User: What surface does this nanobody cover on its target, a DUF465 domain-containing protein from Microvirga?

Target: MSTHVDYQPVQSASGPRRIYSPDLLPHMQSLLAEIADLDCALEKDLQATKNSSYSEAHKSELIQELKRRHRERHTPIAMELAALEKKVAQELQL

Starting nanobody: EVQLVESGGGLVQPGGSLRLSCTASGMIFNIFFQGWYRQAPGNQRELAATIMRSGLIIYADSVKGRFTISRDKNTVYLQMNSLKPEDTAVYYCHLIEKESGDYFGPYWGQGTQVTVSS

Predicted complex (target, then binder):
């Protein structure tokens, strides 16, 4: 369930009416929050790896794997955000 | 590698204003979006405002009407007006780059402290 708290503007009866899908912008906000969570988690894991007692060669391998896993999770979310951006920009005539 | 440099944080009284800036440098091919997240003590990092390549701007509901994001070349600004104590946080510049159909990041700045206190 969305935690959307923003109201869409209500136009007067004498003005043009614009009805936007109420789900698109909150959905984009949610995707941006998911991306930030993934990015912060990666930063935390990279720092922990850098501070570990593993050899430098092993650290390099772990860092590559952490970045690979992050990219696998990040890319689908970024693609969904790009698709929603296109829809919203079209609806707002940008 | 992309580097983000923030500036503009500080201490202000409630109702005051600050303007943050973030300049991106390095090899930047295609910016997908760039913006500001903030993290208050004990909280997760949350969106404040972002501007996408299309020009679409997305604000967090808590700052809408008080914050304005803008872009000039490789610099993004956040004008913060009518500041409240709950806006106190470290503000991080964030950038996602697209290259050859792939998305890259994270690119985060080091953060700039904003403190709103009487």
């Amino acid at each position: 369930m969305s935690t959307h708290v923003d109201y869409q503007p209500v136009q007067s009866a004498s003005g043009p009416r614009r009805i936007y899908s109420p789900d698109l912008l909150p959905h984009m906000q949610s995707l941006l929050a998911e991306i930030a969570d993934l990015d912060c988690a990666l930063e935390k894991d990279l720092q922990a790896t850098k501070n570990s007692s593993y050899s430098e060669a092993h650290k390099s391998e772990l860092i590559q794997e952490l970045k690979r896993r992050h990219r696998e999770r990040h890319t689908p979310i970024a693609m969904e955000l790009a698709a929603l951006e296109k829809k919203v920009a079209q609806e707002l005539q940008l | 590698e992309v580097q983000l440099v923030e500036s503009g944080g500080g201490l202000v009284q409630p109702g005051g204003s600050l303007r943050l800036s973030c300049t991106a440098s390095g090899m930047i091919f295609n910016i997908f979006f760039q913006g500001w997240y903030r993290q208050a003590p004990g909280n997760q990092r949350e969106l404040a405002a972002t501007i996408m390549r299309s020009g679409l701007i997305i604000y967090a509901d808590s700052v809408k009407g008080r914050f304005t994001i803008s872009r000039d070349k490789n610099t993004v600004y956040l004008q913060m007006n009518s500041l409240k104590p709950e806006d106190t946080a470290v503000y991080y510049c964030h950038l996602i780059e697209k290259e050859s159909g792939d998305y890259f990041g994270p690119y985060w700045g080091q953060g700039t402290q904003v403190t709103v206190s009487s």

Expert: It covers a largely helical face mixing nonpolar and acidic side chains, around target Met28 to Glu43 and His74 to Val88. Numbering is sequential along each chain. All structures and binding outcomes here come from computation, not measurement.

User: What does L56N+Y59Q do? In CDR2, Leu56 touches target Met28, Glu85, Val88 and Leu94, while Tyr59's backbone hydrogen-bonds to target Gln29.

Expert: This mutant is expected to be a much weaker binder than the start, with no reliable docked structure. Polar asparagine may suit that mostly greasy patch poorly, though the edits are not separated.

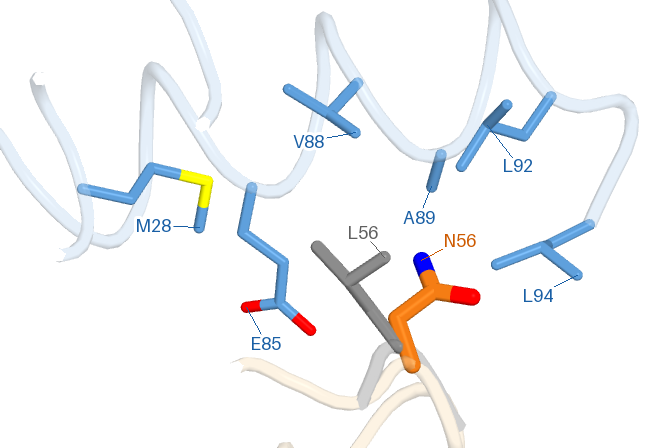
L56N laid onto the earlier pose near target Met28, Val88 and Leu94, with the old side chain gray, the new orange and target residues blue. The close-ups each come from a single predicted structure, whose polar contacts are dashed; the discussion ignores those that don't recur across predictions.

User: And S54N+G55A? In CDR2, Ser54 hydrogen-bonds to target Glu85 through backbone and side chain, and Gly55 grazes target Leu94.

Expert: The modelled interaction gets far weaker, and its geometry is uncertain. The turn may need glycine's flexibility, but either edit could be responsible.

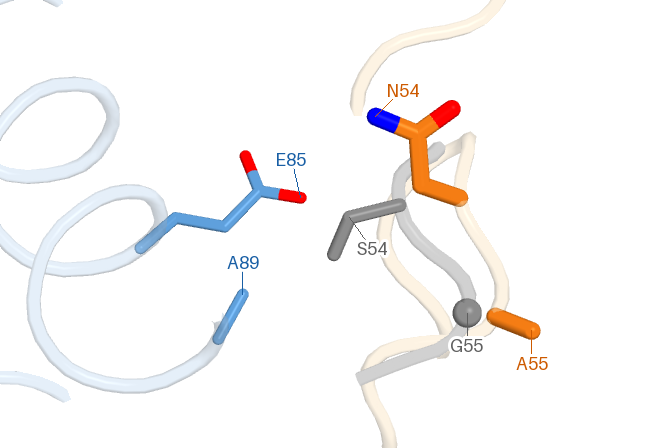
S54N+G55A laid onto the earlier pose beside target Glu85 and Ala89.

User: What about Y59D+I96L? Tyr59 has that backbone bond to target Gln29, and CDR3's Ile96 rests against target His74.

Expert: The pair is predicted to boost binding and becomes the current lead. Both contacts persist. Binder Ile58 gains target Gln29, while binder Phe32 and Pro106 lose target Ala78 and Leu42, respectively. Leucine's different branching might fit better, but neither edit can take sole credit.

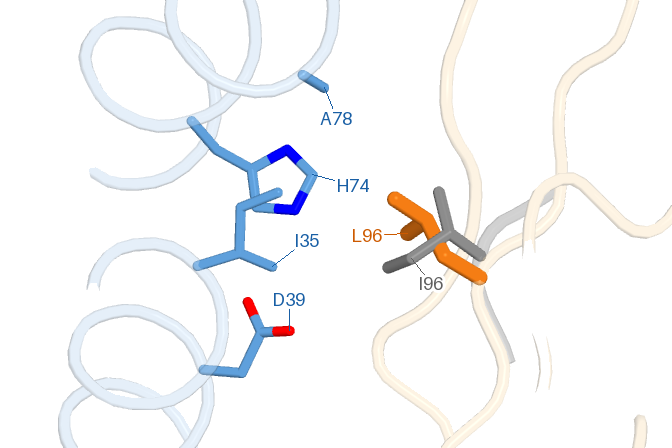
I96L among target Ile35, Asp39, His74 and Ala78.

User: From that lead, how does S54R fare, given Ser54's hydrogen bonds to target Glu85?

Expert: Predicted binding is about level, so the lead stays. Arginine keeps the backbone bond, forms a salt bridge with Glu85 and reaches target Lys86 and Ala89. Those gains may merely offset serine's lost side-chain bond.

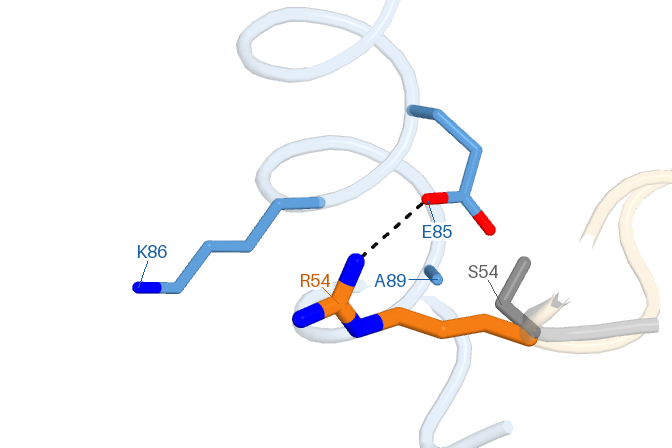
S54R beside target Glu85, Lys86 and Ala89.

User: And L56R? In the current lead, Leu56 lies against target Met28 and Val88.

Expert: It is predicted to diminish binding sharply, and no dependable pose emerges. A long, charged side chain probably sits badly between those hydrophobic residues.

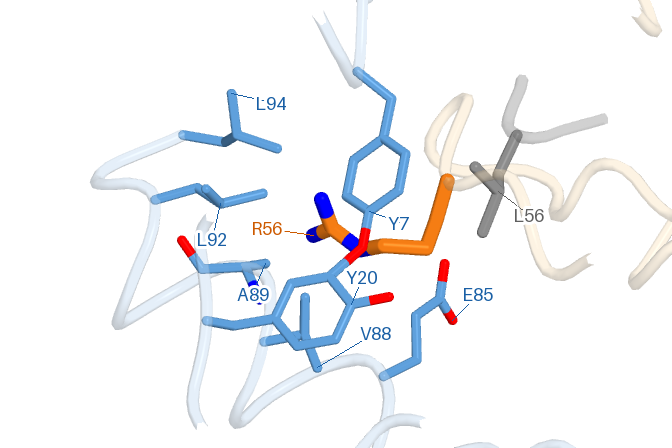
L56R near target Glu85, Val88, Leu92 and Leu94.

User: What happens with I58Y? CDR2's Ile58 nestles among target Leu25, Met28, Gln29 and Leu32.

Expert: Expect a far weaker binder, one the model cannot place with confidence. Tyrosine's ring is likely too bulky for the space isoleucine fills.

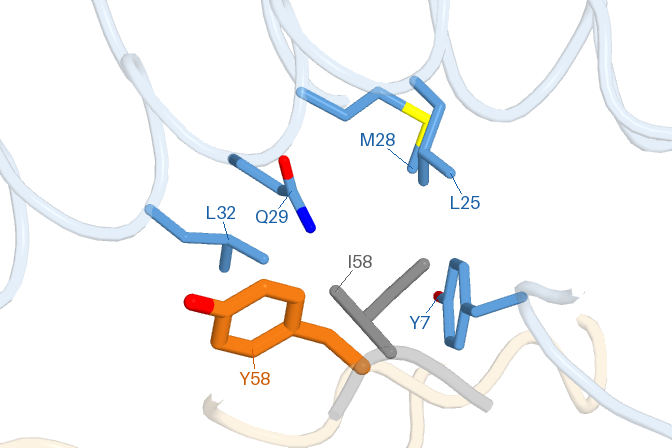
I58Y among target Leu25, Met28, Gln29 and Leu32.

User: D59R reverses a charge where only the backbone bonds to target Gln29. Does it matter?

Expert: The modelled interaction is about as strong as the lead's. Arginine retains that bond and adds a salt bridge to target Asp6. Opposite charges perform alike, suggesting the backbone matters more here.

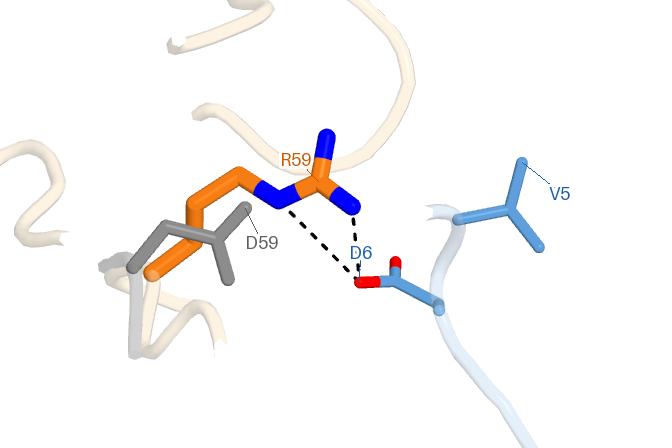
D59R near target Val5 and Asp6.

User: How about L56E, an acid replacing the leucine that contacts target Met28 and Val88?

Expert: Predicted binding drops steeply, leaving no trustworthy arrangement. Since arginine also fares badly, the likely problem is burying a charge of either sign.

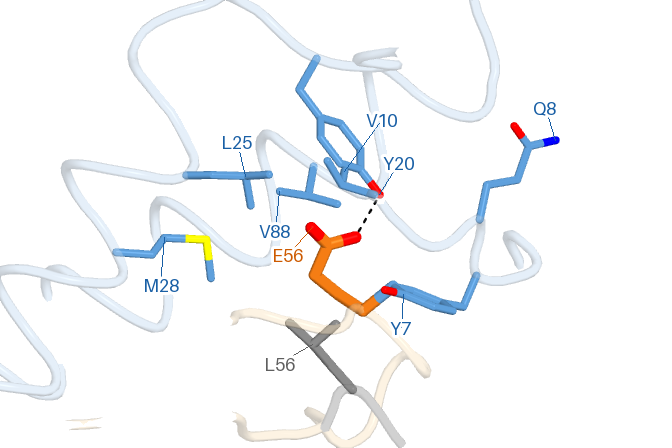
L56E near target Tyr20, Leu25, Met28 and Val88.

User: And L56V, at that same contact with target Met28 and Val88?

Expert: Expected binding is essentially unchanged, and the lead keeps leucine. Valine loses Met28 but touches target Glu85, Val88 and Ala89. A smaller side chain seems acceptable if it stays hydrophobic.

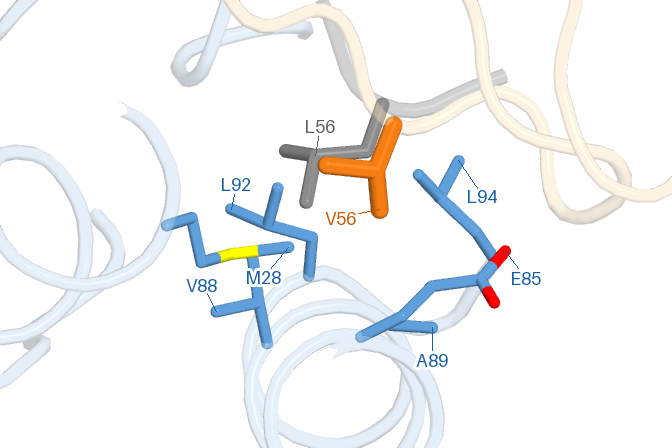
L56V beside target Met28, Glu85, Val88 and Ala89.

User: What does F33Y+S54W give? CDR1's Phe33 meets target Leu32, Ile35 and Leu81, and Ser54 bonds to target Glu85.

Expert: The modelled interaction gets weaker. Tyr33 loses Ile35. Trp54 keeps the backbone bond and touches target Lys86 and Ala89, but lacks the side-chain bond. That loss, or a hydroxyl in nonpolar surroundings, could explain it.

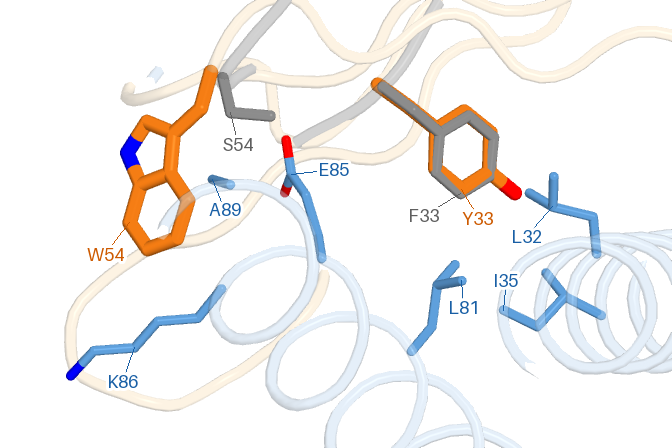
F33Y+S54W with target Leu32, Ile35, Leu81 and Glu85.

User: And M52K? CDR2's Met52 lies across target Leu81 and Glu85.

Expert: This mutant is expected to be a much weaker binder, without a well-defined pose. Although lysine could pair with Glu85, putting its charge against Leu81 probably costs more.

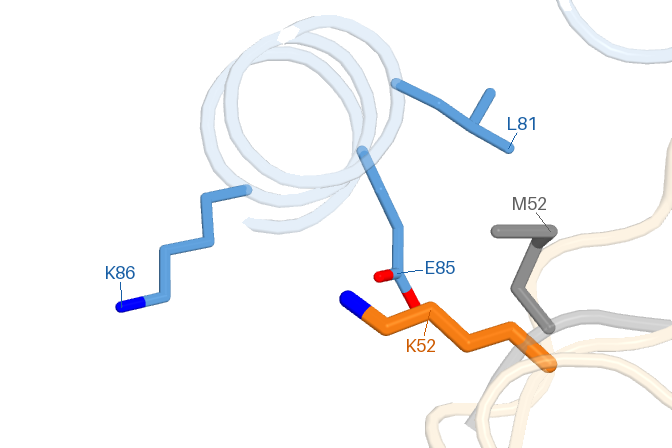
M52K laid onto the earlier pose near target Leu81, Glu85 and Lys86.

User: What about F32W+L56Y? CDR1's Phe32 touches target Leu81 and Ala82, and Leu56 touches target Met28 and Val88.

Expert: Together they are predicted to diminish binding. The nanobody shifts, with Trp32 adding target Ala78 and a hydrogen bond to target Glu85, and Tyr56 keeping only Val88. Despite other gains, binder Phe33, Thr50 and Met52 lose target Ile35, Leu32 and Leu81, respectively. The larger rings may unseat the hydrophobic center.

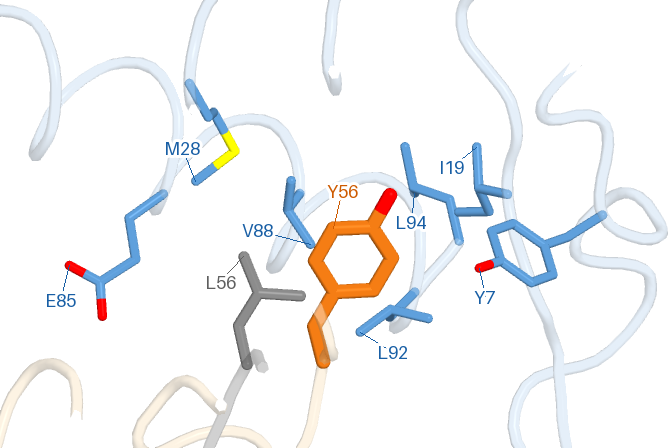
L56Y near target Met28, Glu85, Val88 and Leu94.

User: And F32N+Y103D? Phe32 contacts target Leu81 and Ala82, while CDR3's Tyr103 covers target Ala78 and Met79.

Expert: Predicted binding hardly moves, and the lead stands. Neither new residue holds a lasting contact with the target. The contacts do not explain why losing both rings costs so little.

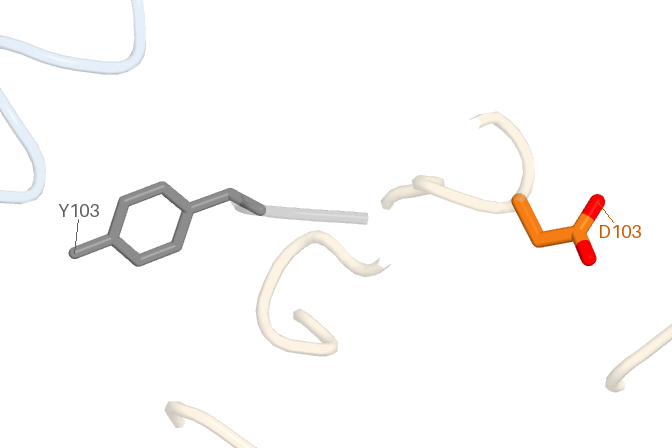
Y103D, with the old binder laid onto the new pose and no target residue close enough to draw.

User: How does L96F do, where Leu96 leans on target His74?

Expert: It is expected to be a weaker binder. Phenylalanine still meets His74, but binder Tyr103 loses target Met79, so the extra bulk may disturb CDR3.

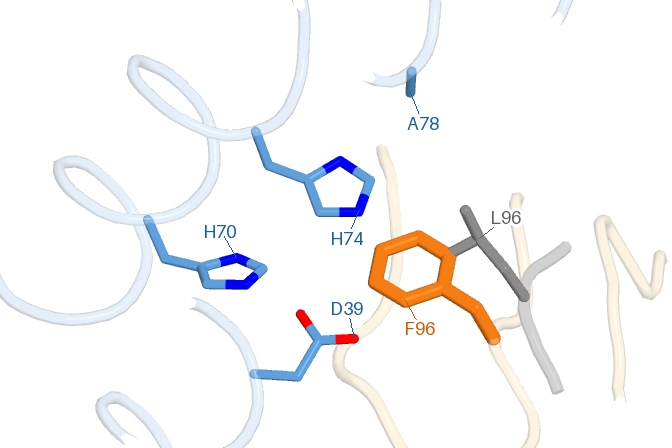
L96F among target Asp39, His70, His74 and Ala78.

User: And Y103F, removing the hydroxyl from the ring over target Ala78 and Met79?

Expert: The modelled interaction gets stronger, making this the current lead. Phe103 keeps both contacts, and a purely nonpolar ring plausibly suits them better. Binder Lys98 gains target Ala82, and binder Trp108 hydrogen-bonds to target Asp39, although a few contacts elsewhere lapse.

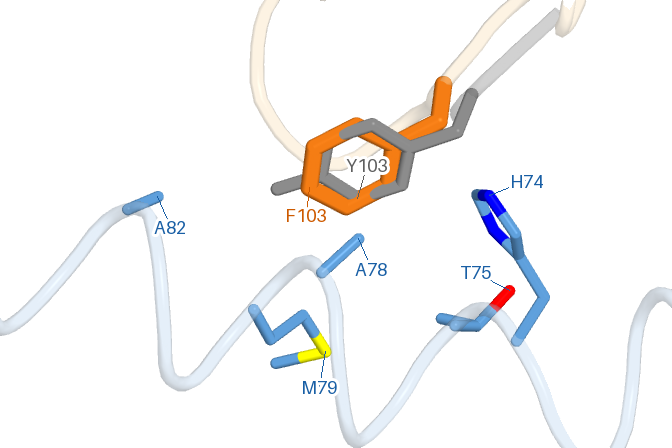
Y103F beside target Thr75, Ala78, Met79 and Ala82.

User: On that lead, what does F32L do to the contact with target Leu81 and Ala82?

Expert: It is predicted to diminish binding. The new leucine reaches only Ala82. Binder Phe33 regains target Ile35, but binder Trp108 loses its bond to target Asp39. That indirect change may matter, since the earlier lead tolerates losing Phe32 in F32N+Y103D.

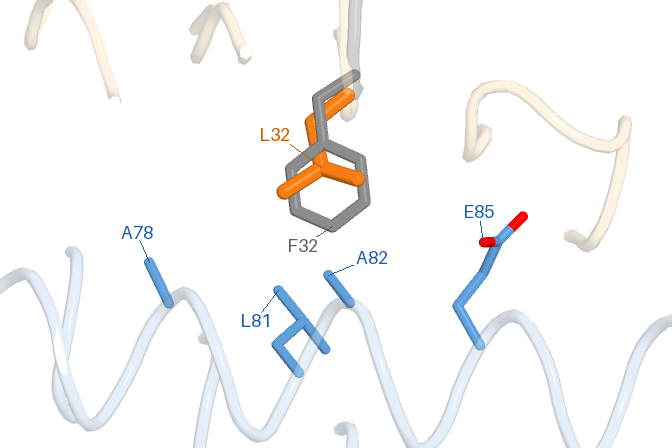
F32L near target Ala78, Leu81, Ala82 and Glu85.

User: And I58G, where Ile58 touches target Leu25, Met28, Gln29 and Leu32?

Expert: The modelled interaction gets far weaker, with no convincing pose. Glycine presumably leaves a cavity and loosens the backbone. Alongside I58Y, this suggests the site needs a closely matched size.

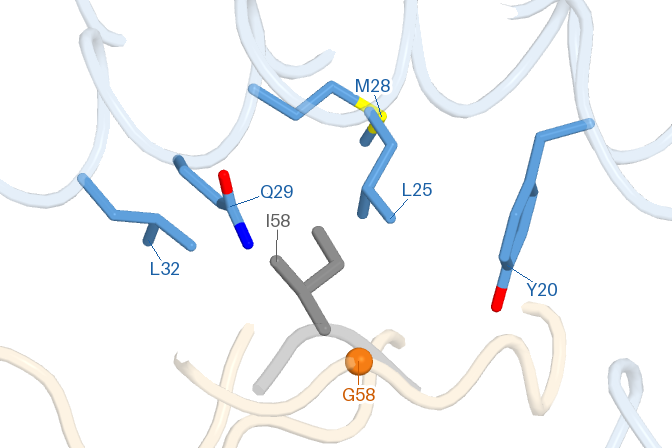
I58G laid onto the earlier pose near target Leu25, Met28, Gln29 and Leu32.

User: Which design is best overall, and what does this target want?

Expert: The best carries Y59D+I96L+Y103F. It has a confidently modelled interface and is expected to be a much stronger binder than the start.

Final sequence: EVQLVESGGGLVQPGGSLRLSCTASGMIFNIFFQGWYRQAPGNQRELAATIMRSGLIIDADSVKGRFTISRDKNTVYLQMNSLKPEDTAVYYCHLLEKESGDFFGPYWGQGTQVTVSS

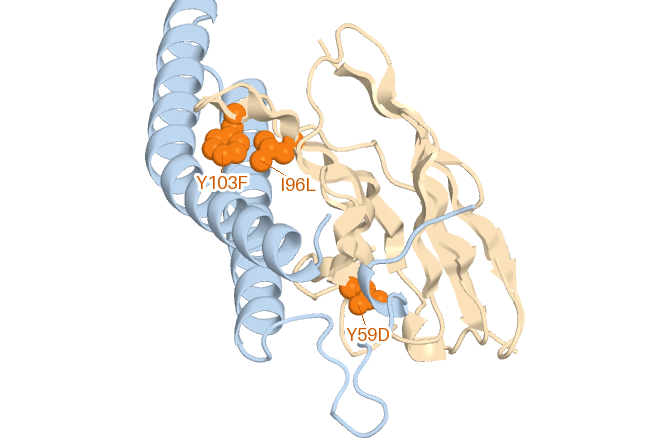
The final complex, with the target pale blue, the binder pale orange and side chains differing from the start as orange spheres.

The predictions favor well-fitted nonpolar side chains in CDR2: methionine at 52 against target Leu81, leucine or valine at 56 against target Val88, and isoleucine at 58 against target Met28 and Leu32. They also favor leucine over phenylalanine at binder 96, beside target His74, and phenylalanine over tyrosine at 103, on target Ala78 and Met79. Binder Phe32 and Phe33 stay against target Leu81, though the evidence for them is less clear.

Binder positions 54 and 59 supply backbone hydrogen bonds to target Glu85 and Gln29, and both accept arginine without predicted gain. Framework Tyr37, Arg45 and Trp108 add polar contacts with target Leu32's backbone, Glu43 and Asp39, respectively, but are never varied.

The predictions argue against lysine at binder 52, either charge at 56, a bulky ring or glycine at 58, and changing Ser54 and Gly55 together to asparagine and alanine.